The target is a bacterial SnoaL-like domain-containing protein. Its site combines nonpolar side chains from helices and strands with acidic residues on a helix and a loop.

Target sequence: MQRSLELCAVIAAWFDSVAYGDSSWVDRHVSRQAGVRLVGTDQDEGLVGEAVLAFLREEVEAMGRVVQVWLSHVEAYQEGDVGWGLAHPTLTLPNGKQFSPRWSAVFHREDGAWKLVQLHASVRIPNEELLGMAITG

Starting binder, a 118-residue nanobody: QVQLQESGGGLVQAGGSLRLSCAASGYTISYRNMGWYRQAPGKEREFVAAIKRGGRTNYADSVKGRFTISRDNAKNTVYLQMNSLKPEDTAVYYCAAITNFFAIFYYWGQGTQVTVSS

Computed backbone of the complex, before any changes:
């Protein structure tokens, strides 16, 4: 496997799309093939197929110019037509609260472009909080 | 652009019922967690009810058994059926769409006043 600066740029452009509310990234970089999947940070948040595209378009348009996004880390690798990456965004919400999810994705090259086929986001919760020493929320 | 529009508030006598509606545009509510919150004068906004993307519902203890949250995906509308209303239910009721991808981001409606007279 090798580092992919091209895929890093695609990933960084996603977070630009979120910041500016430009959903054209979704049209260019999300696969329409069966098996496209999104796993979100909340309980029961899992989407497949066309619902992934619709959901991401709505998220980008809703967050544009409403949240601020800072990307502290981006990395990506590829092997043939498969690529994968990880990013560490920090979002500043309208109430000033900051949130720093972990973001990872798998891409497939289709028609000369990297297309998202799986997206997984998670939250940073210390194990002691998760196991019942504190309630977050 | 996301818009949530509440309706169905008003004045009602204790023991009565109201049904609140929240029509959404710019969001597909079937992909999202949706909720109702309320704020009485001089108090913090408090949780009332939520309906999760998968259909699971949660309620505040103070309303459990009296209030029912539901949705109609075809109309892109969330409802709050409020029965056995009490004066302490008097508040502005807000519909909320909760972003789930990044967690803990709310879109709020404008609110609808519910006043329960004794």
């Amino acid at each position: 496997m090798q580092r992919s600066l091209e895929l890093c740029a695609v990933i960084a452009a996603w977070f630009d799309s979120v910041a500016y509310g430009d959903s054209s990234w979704v049209d260019r970089h999300v696969s329409r093939q069966a098996g496209v999947r999104l796993v979100g940070t909340d309980q029961d948040e899992g989407l497949v197929g066309e619902a992934v595209l619709a959901f991401l378009r709505e998220e980008v348009e809703a967050m544009g110019r409403v949240v601020q996004v800072w990307l502290s880390h981006v990395e990506a690798y590829q092997e043939g037509d498969v690529g994968w990456g990880l990013a560490h965004p920090t979002l500043t919400l309208p109430n000033g609260k900051q949130f720093s999810p972990r973001w990872s994705a798998v891409f497939h090259r289709e028609d000369g472009a990297w297309k998202l086929v799986q997206l997984h986001a998670s939250v940073r919760i210390p194990n002691e909080e998760l196991l019942g020493m504190a309630i977050t929320g | 652009q996301v818009q949530l529009q509440e309706s169905g508030g008003g004045l009602v006598q204790a023991g009565g019922s109201l049904r609140l509606s929240c029509a959404a545009s710019g969001y597909t509510i079937s992909y999202r967690n949706m909720g109702w919150y309320r704020q009485a004068p001089g108090k913090e906004r408090e949780f009332v009810a939520a309906i999760k993307r998968g259909g699971r519902t949660n309620y505040a203890d103070s309303v459990k058994g009296r209030f029912t949250i539901s949705r109609d995906n075809a109309k892109n509308t969330v409802y709050l059926q409020m029965n056995s209303l009490k004066p302490e239910d008097t508040a502005v009721y807000y519909c909320a769409a909760i972003t789930n991808f990044f967690a803990i981001f709310y879109y709020w409606g404008q609110g609808t006043q519910v006043t329960v007279s004794s």

All structures here are computer models, and every effect on binding is predicted from them rather than measured. Numbering runs sequentially along each chain, not by an antibody scheme. The starting design, our first lead, cannot be placed reliably on the target.

## Design 1: Y27S

Does the binder hold the target more tightly with Y27S, which replaces a CDR1 tyrosine whose contacts are unknown? No, predicted binding is weaker. Neither version has a dependable pose, so contacts cannot explain the loss.

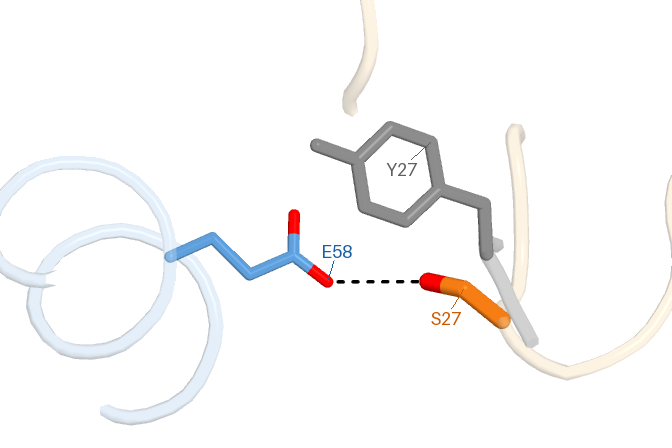
Y27S near target E58, with the old binder overlaid on the new pose; the old side chain is gray, the new one orange and target residues blue. These views use one predicted model apiece and draw its polar contacts as dashes; a bond that most other predictions lack is treated as absent in the text.

## Design 2: R32K, G54L, F102L, I104F

Do R32K, G54L, F102L and I104F, spread over all three CDRs of the unplaced lead, give the target a stronger partner? No, a weaker one is predicted. The pose stays uncertain, and no single substitution can be blamed.

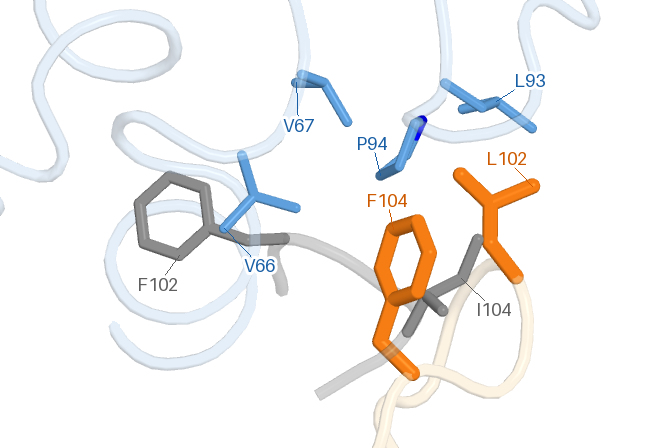
F102L and I104F with target V66, V67, L93 and P94, the old binder overlaid on the new pose.

## Design 3: R32V

Consider R32V, which trades a CDR1 arginine with no established partners for a small nonpolar residue. Does it raise, lower or preserve binding? It lowers predicted binding. The lost charge may matter, but there is no reliable pose to confirm this.

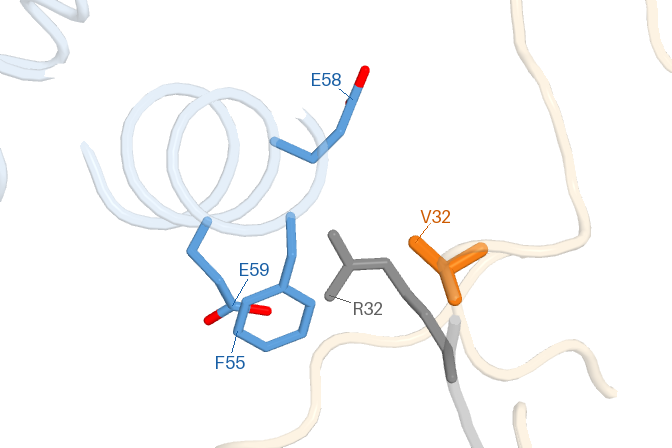
R32V with target F55, E58 and E59.

## Design 4: Y107W

Would Y107W, enlarging a CDR3 aromatic whose contacts are unresolved, give a better binder? Yes, a better one is predicted, and it becomes the current lead. The binder now has a defined pose, with W107 against target A62 and V66. The broader ring probably covers these small nonpolar residues better than tyrosine does.

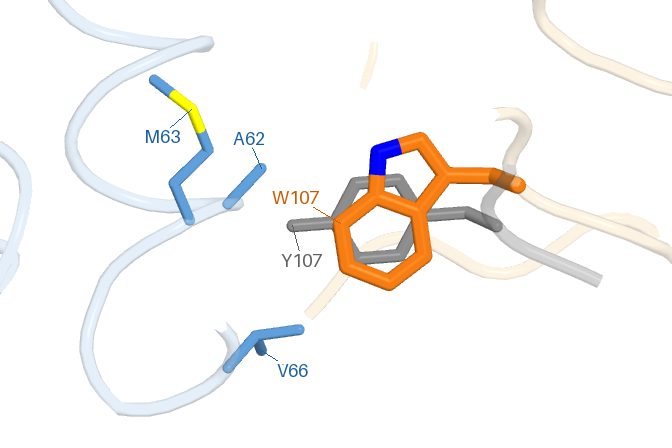
Y107W with target A62, M63 and V66.

## Design 5: G26S, N100D, A103G, I104S

Binder N100 hydrogen-bonds to target T41 and D42, while G26 only grazes target E58, A103 target F99, and I104 target L93 and F99. Does the variant with G26S, N100D, A103G and I104S bind more tightly? Yes, it is predicted to, and all four are carried forward.

D100 makes backbone hydrogen bonds with target T41, despite lying near the like-charged target D44. S26 and G103 make only marginal contact, and S104 none that lasts. Binder Y31 gains target L47 and binder F105 gains target F99, though binder R53 and F101 lose hydrogen bonds. The loops may be better seated, but the credit cannot be divided.

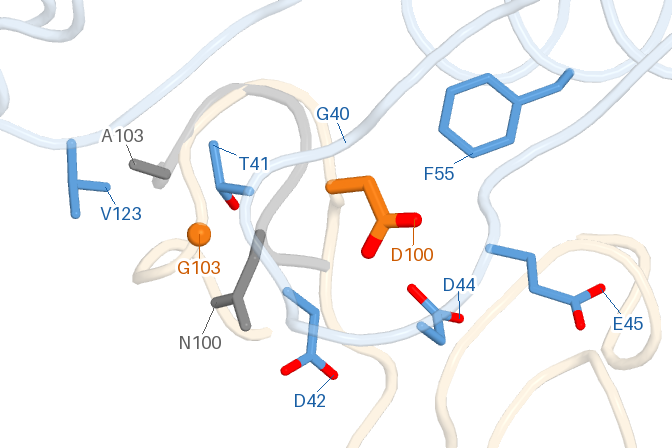
N100D and A103G with target T41, D42, D44 and V123.

## Design 6: Y27W

Binder Y27 rests against target E58, E59 and A62 and hydrogen-bonds to E59. Does Y27W give the target a stronger partner? No, the modelled partner is weaker. W27 keeps only A62, and hydrogen bonds from binder N33 and D100 to the target's acidic loop are lost. Tyrosine's hydroxyl probably suits the glutamate better than extra ring area does.

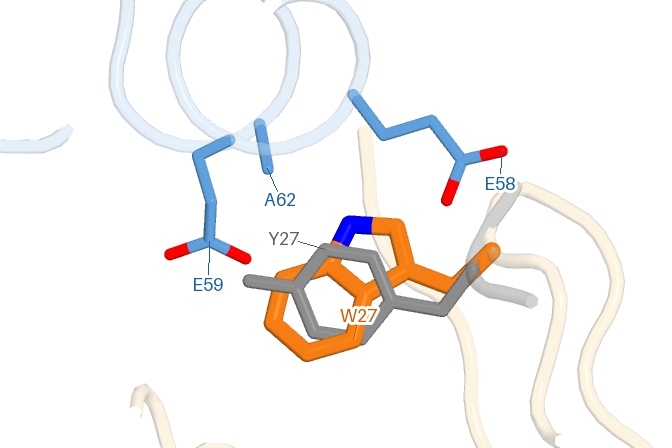
Y27W with target E58, E59 and A62.

## Design 7: Y31D, N33D, F101I, G103L

Consider Y31D, N33D, F101I and G103L. Binder Y31 covers target L47, A51, A54 and F55; N33 hydrogen-bonds to target D42; F101 meets target L38, F55 and L119; and G103 skims target T41 and V123. Does binding rise, fall or hold? It falls sharply in the prediction, and no reliable pose remains. Placing aspartates beside a nonpolar patch and an acid plausibly contributes.

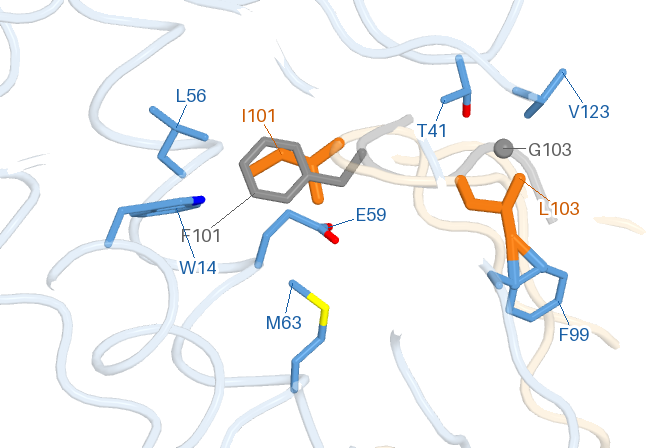
F101I and G103L with target W14, T41, L56, F99 and V123.

## Design 8: R32H

Binder R32 lies on target F55 and forms salt bridges with target E58 and E59. Would R32H make a better binder? No, a far worse one is predicted. Histidine still touches F55 and hydrogen-bonds to both glutamates, but the salt bridges disappear, and binder Y27 and Y31 lose contacts. Shorter and mostly neutral, it probably cannot replace arginine's reach and charge.

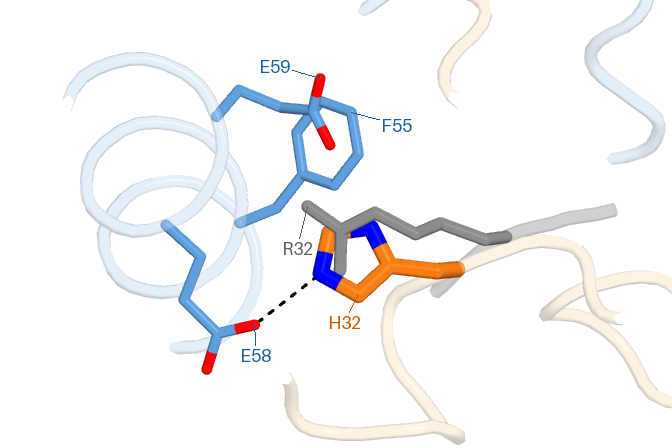
R32H with target F55, E58 and E59.

## Design 9: R32K, T99I, D100W

Binder R32 pairs with target E58 and E59, T99 hydrogen-bonds to target E59, and D100 to target T41. Is binding tighter with R32K, T99I and D100W? No, computed binding is much weaker, and the pose becomes uncertain. Lysine keeps the charge, but isoleucine lacks a hydroxyl and tryptophan may crowd the target loop. Any of the three could contribute.

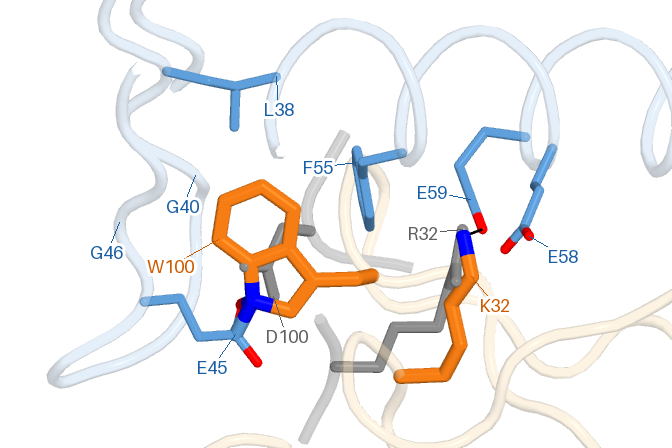
D100W and R32K with target G40, E45, F55, E58 and E59.

## Design 10: Y31L, R56S, F101L

Binder Y31 covers target L47, A51, A54 and F55, F101 meets target L38, F55 and L119, and R56 in CDR2 has no lasting contact. Do Y31L, R56S and F101L make a stronger partner? Yes, a stronger one is predicted, and it becomes the current lead.

L31 keeps the same patch, and S56 stays unengaged. L101 contacts target W14, F55, L56, E59 and L119, while neighbouring F102 gains target F15 and V18. Leucine may let CDR3 settle further into this nonpolar pocket, although no substitution is tested alone.

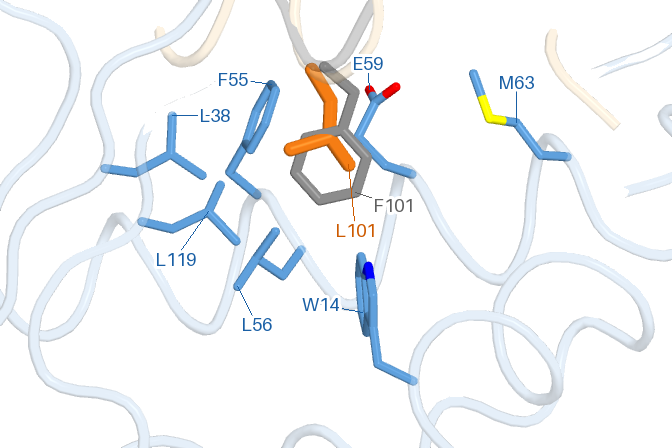
F101L with target W14, L38, F55, L56, E59 and L119.

## Design 11: T99N, D100N, G103A, W107Y

Consider T99N, D100N, G103A and W107Y. Binder T99 touches target E59 and M63, D100 lies along target G40 to D42, G103 makes only glancing contacts, and W107 covers target A62 and V66. Do they raise, lower or preserve binding? They greatly lower predicted binding.

N99 keeps its bond to target E59 but loses M63, and Y107 loses target V66. N100 gains target E45 and F55, A103 remains marginal, and binder R53 shifts from target D44 toward G46. Reduced nonpolar contact probably contributes, in keeping with design 4.

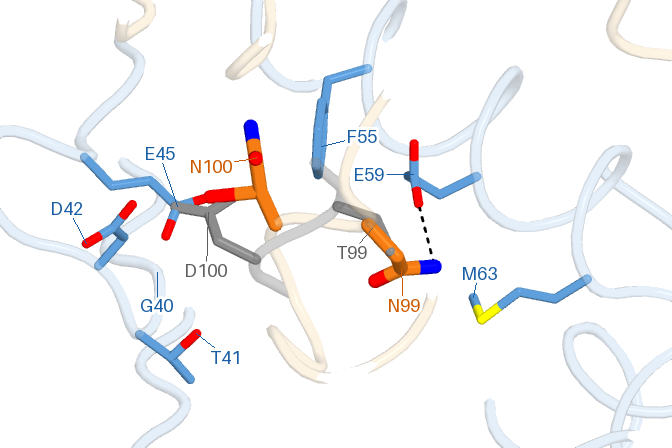
D100N and T99N with target T41, E45, F55, E59 and M63.

## Design 12: F102L, F105I, W107Y

Binder F102 sits among target W14, F15, V18, M63, L91 and P101; F105 meets target M63, L91, L93 and F99; and W107 covers target A62 and V66. Would F102L, F105I and W107Y give a better binder? No, the prediction is far worse, with no trustworthy pose. Shrinking all three side chains probably leaves this broad nonpolar surface underfilled.

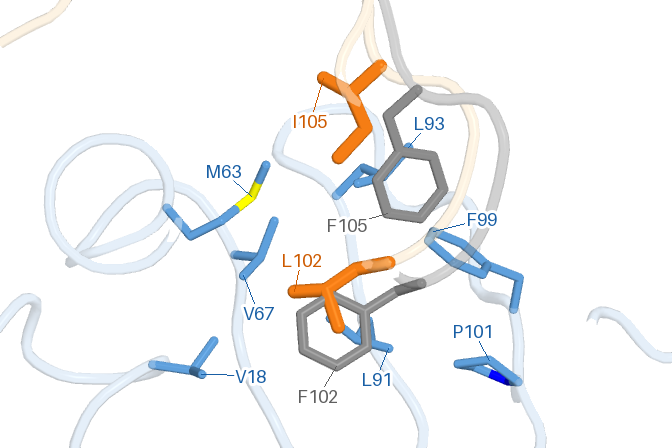
F102L and F105I with target V18, M63, L91, L93 and F99.

## Design 13: D100S

Binder D100 lies against target G40 and D42 and bonds to T41, close to the negative target D44. Does the D100S variant bind more tightly? No, predicted binding is weaker.

Serine keeps the T41 bonds and adds one to target E45. However, binder R53 trades its salt bridge with target D44 for a bond to the target G46 backbone, and binder F102 loses target W14. R53 also bonds to G46 when position 100 is asparagine, so aspartate may help by keeping its surroundings favorably arranged.

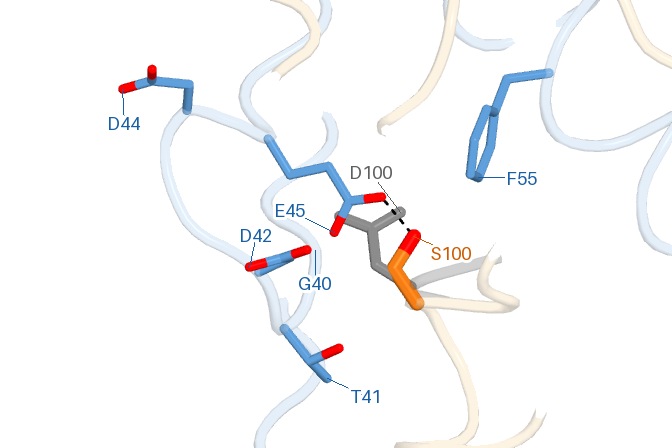
D100S with target G40, T41, D42, D44 and E45.

## Design 14: Y27I, T99R, F102Y, G103Y

Binder Y27 and T99 hydrogen-bond to target E59, F102 occupies the nonpolar pocket, and G103 brushes target T41, F99 and V123. Do Y27I, T99R, F102Y and G103Y give the target a stronger partner? No, a much weaker one is predicted, and it cannot be placed reliably. Lost hydrogen bonds, a buried hydroxyl and crowding are all possible causes.

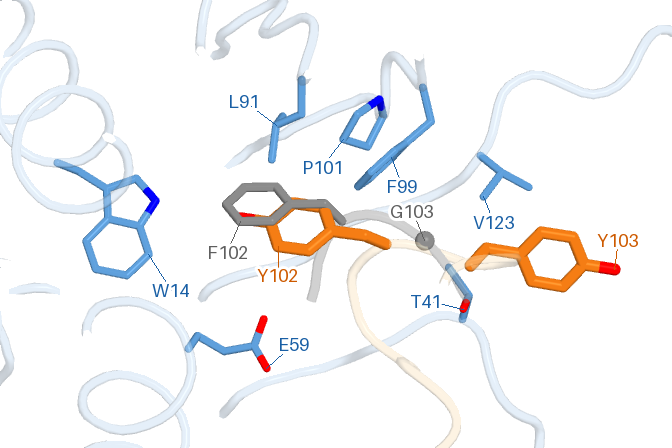
F102Y and G103Y with target W14, T41, L91, F99 and V123.

## Design 15: S26D, N33S, G103L

Consider S26D, N33S and G103L. Binder S26 grazes target E58, N33 hydrogen-bonds to target D42, and G103 brushes target T41, F99 and V123. Does binding rise, fall or hold? Predicted binding falls steeply.

L103 now presses against target F99 and V123, but D26 has no stable contact, S33 loses the hydrogen bond, and binder Y27 and L31 lose contacts with the target helix. Added bulk may tilt the binder, though the other substitutions could matter as much.

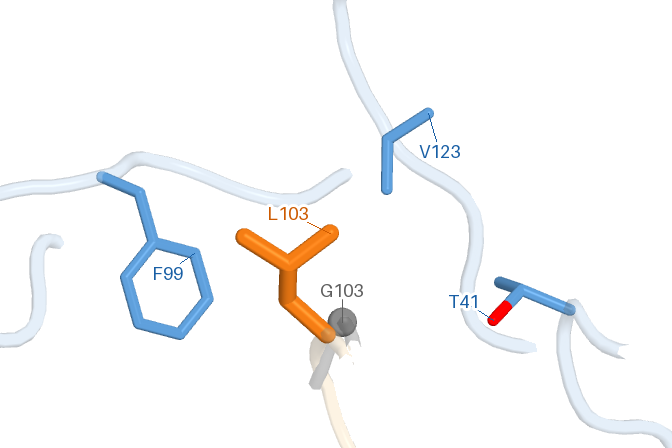
G103L with target T41, F99 and V123.

## What the target wants

The best overall is design 10, carrying G26S, Y31L, R56S, N100D, F101L, A103G, I104S and Y107W. It is predicted to bind far better than the start, with moderate confidence in its interface.

Final sequence: QVQLQESGGGLVQAGGSLRLSCAASSYTISLRNMGWYRQAPGKEREFVAAIKRGGSTNYADSVKGRFTISRDNAKNTVYLQMNSLKPEDTAVYYCAAITDLFGSFYWWGQGTQVTVSS

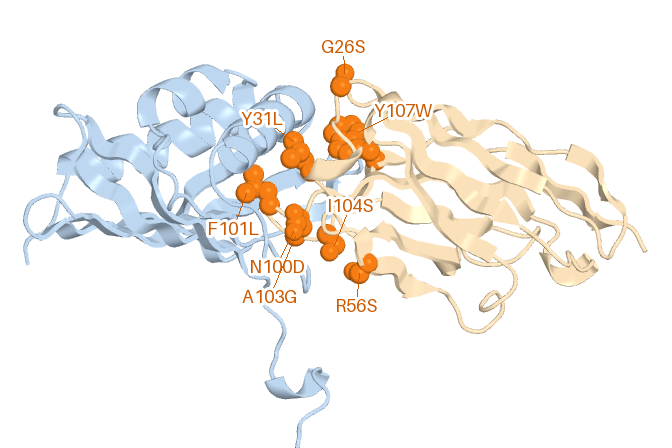
The final complex, with the target pale blue, the binder pale orange and side chains that differ from the start as orange spheres.

The predictions favor a nonpolar core on the binder: L101 and F102 in the pocket around target W14, F105 against target L91 and F99, W107 over target A62 and V66, and L31 beside target L47. Of these, only W107 is supported by a single substitution.

Around that core, they favor positive or hydrogen-bonding partners for the target's acids. Binder R32, Y27, T28 and T99 serve the target E58 and E59 pair, while binder N33, K52 and R53 serve the loop bearing target D42 and D44. Binder D100 holds target T41 through backbone bonds and is preferred to serine despite the nearby negative charge.

In the binder, the predictions argue against histidine or valine at 32, and serine or tryptophan at 27. Less certainly, since these changes come in groups, they also disfavor acids at 31 and 33, smaller side chains at 102 and 105, and bulk at 103.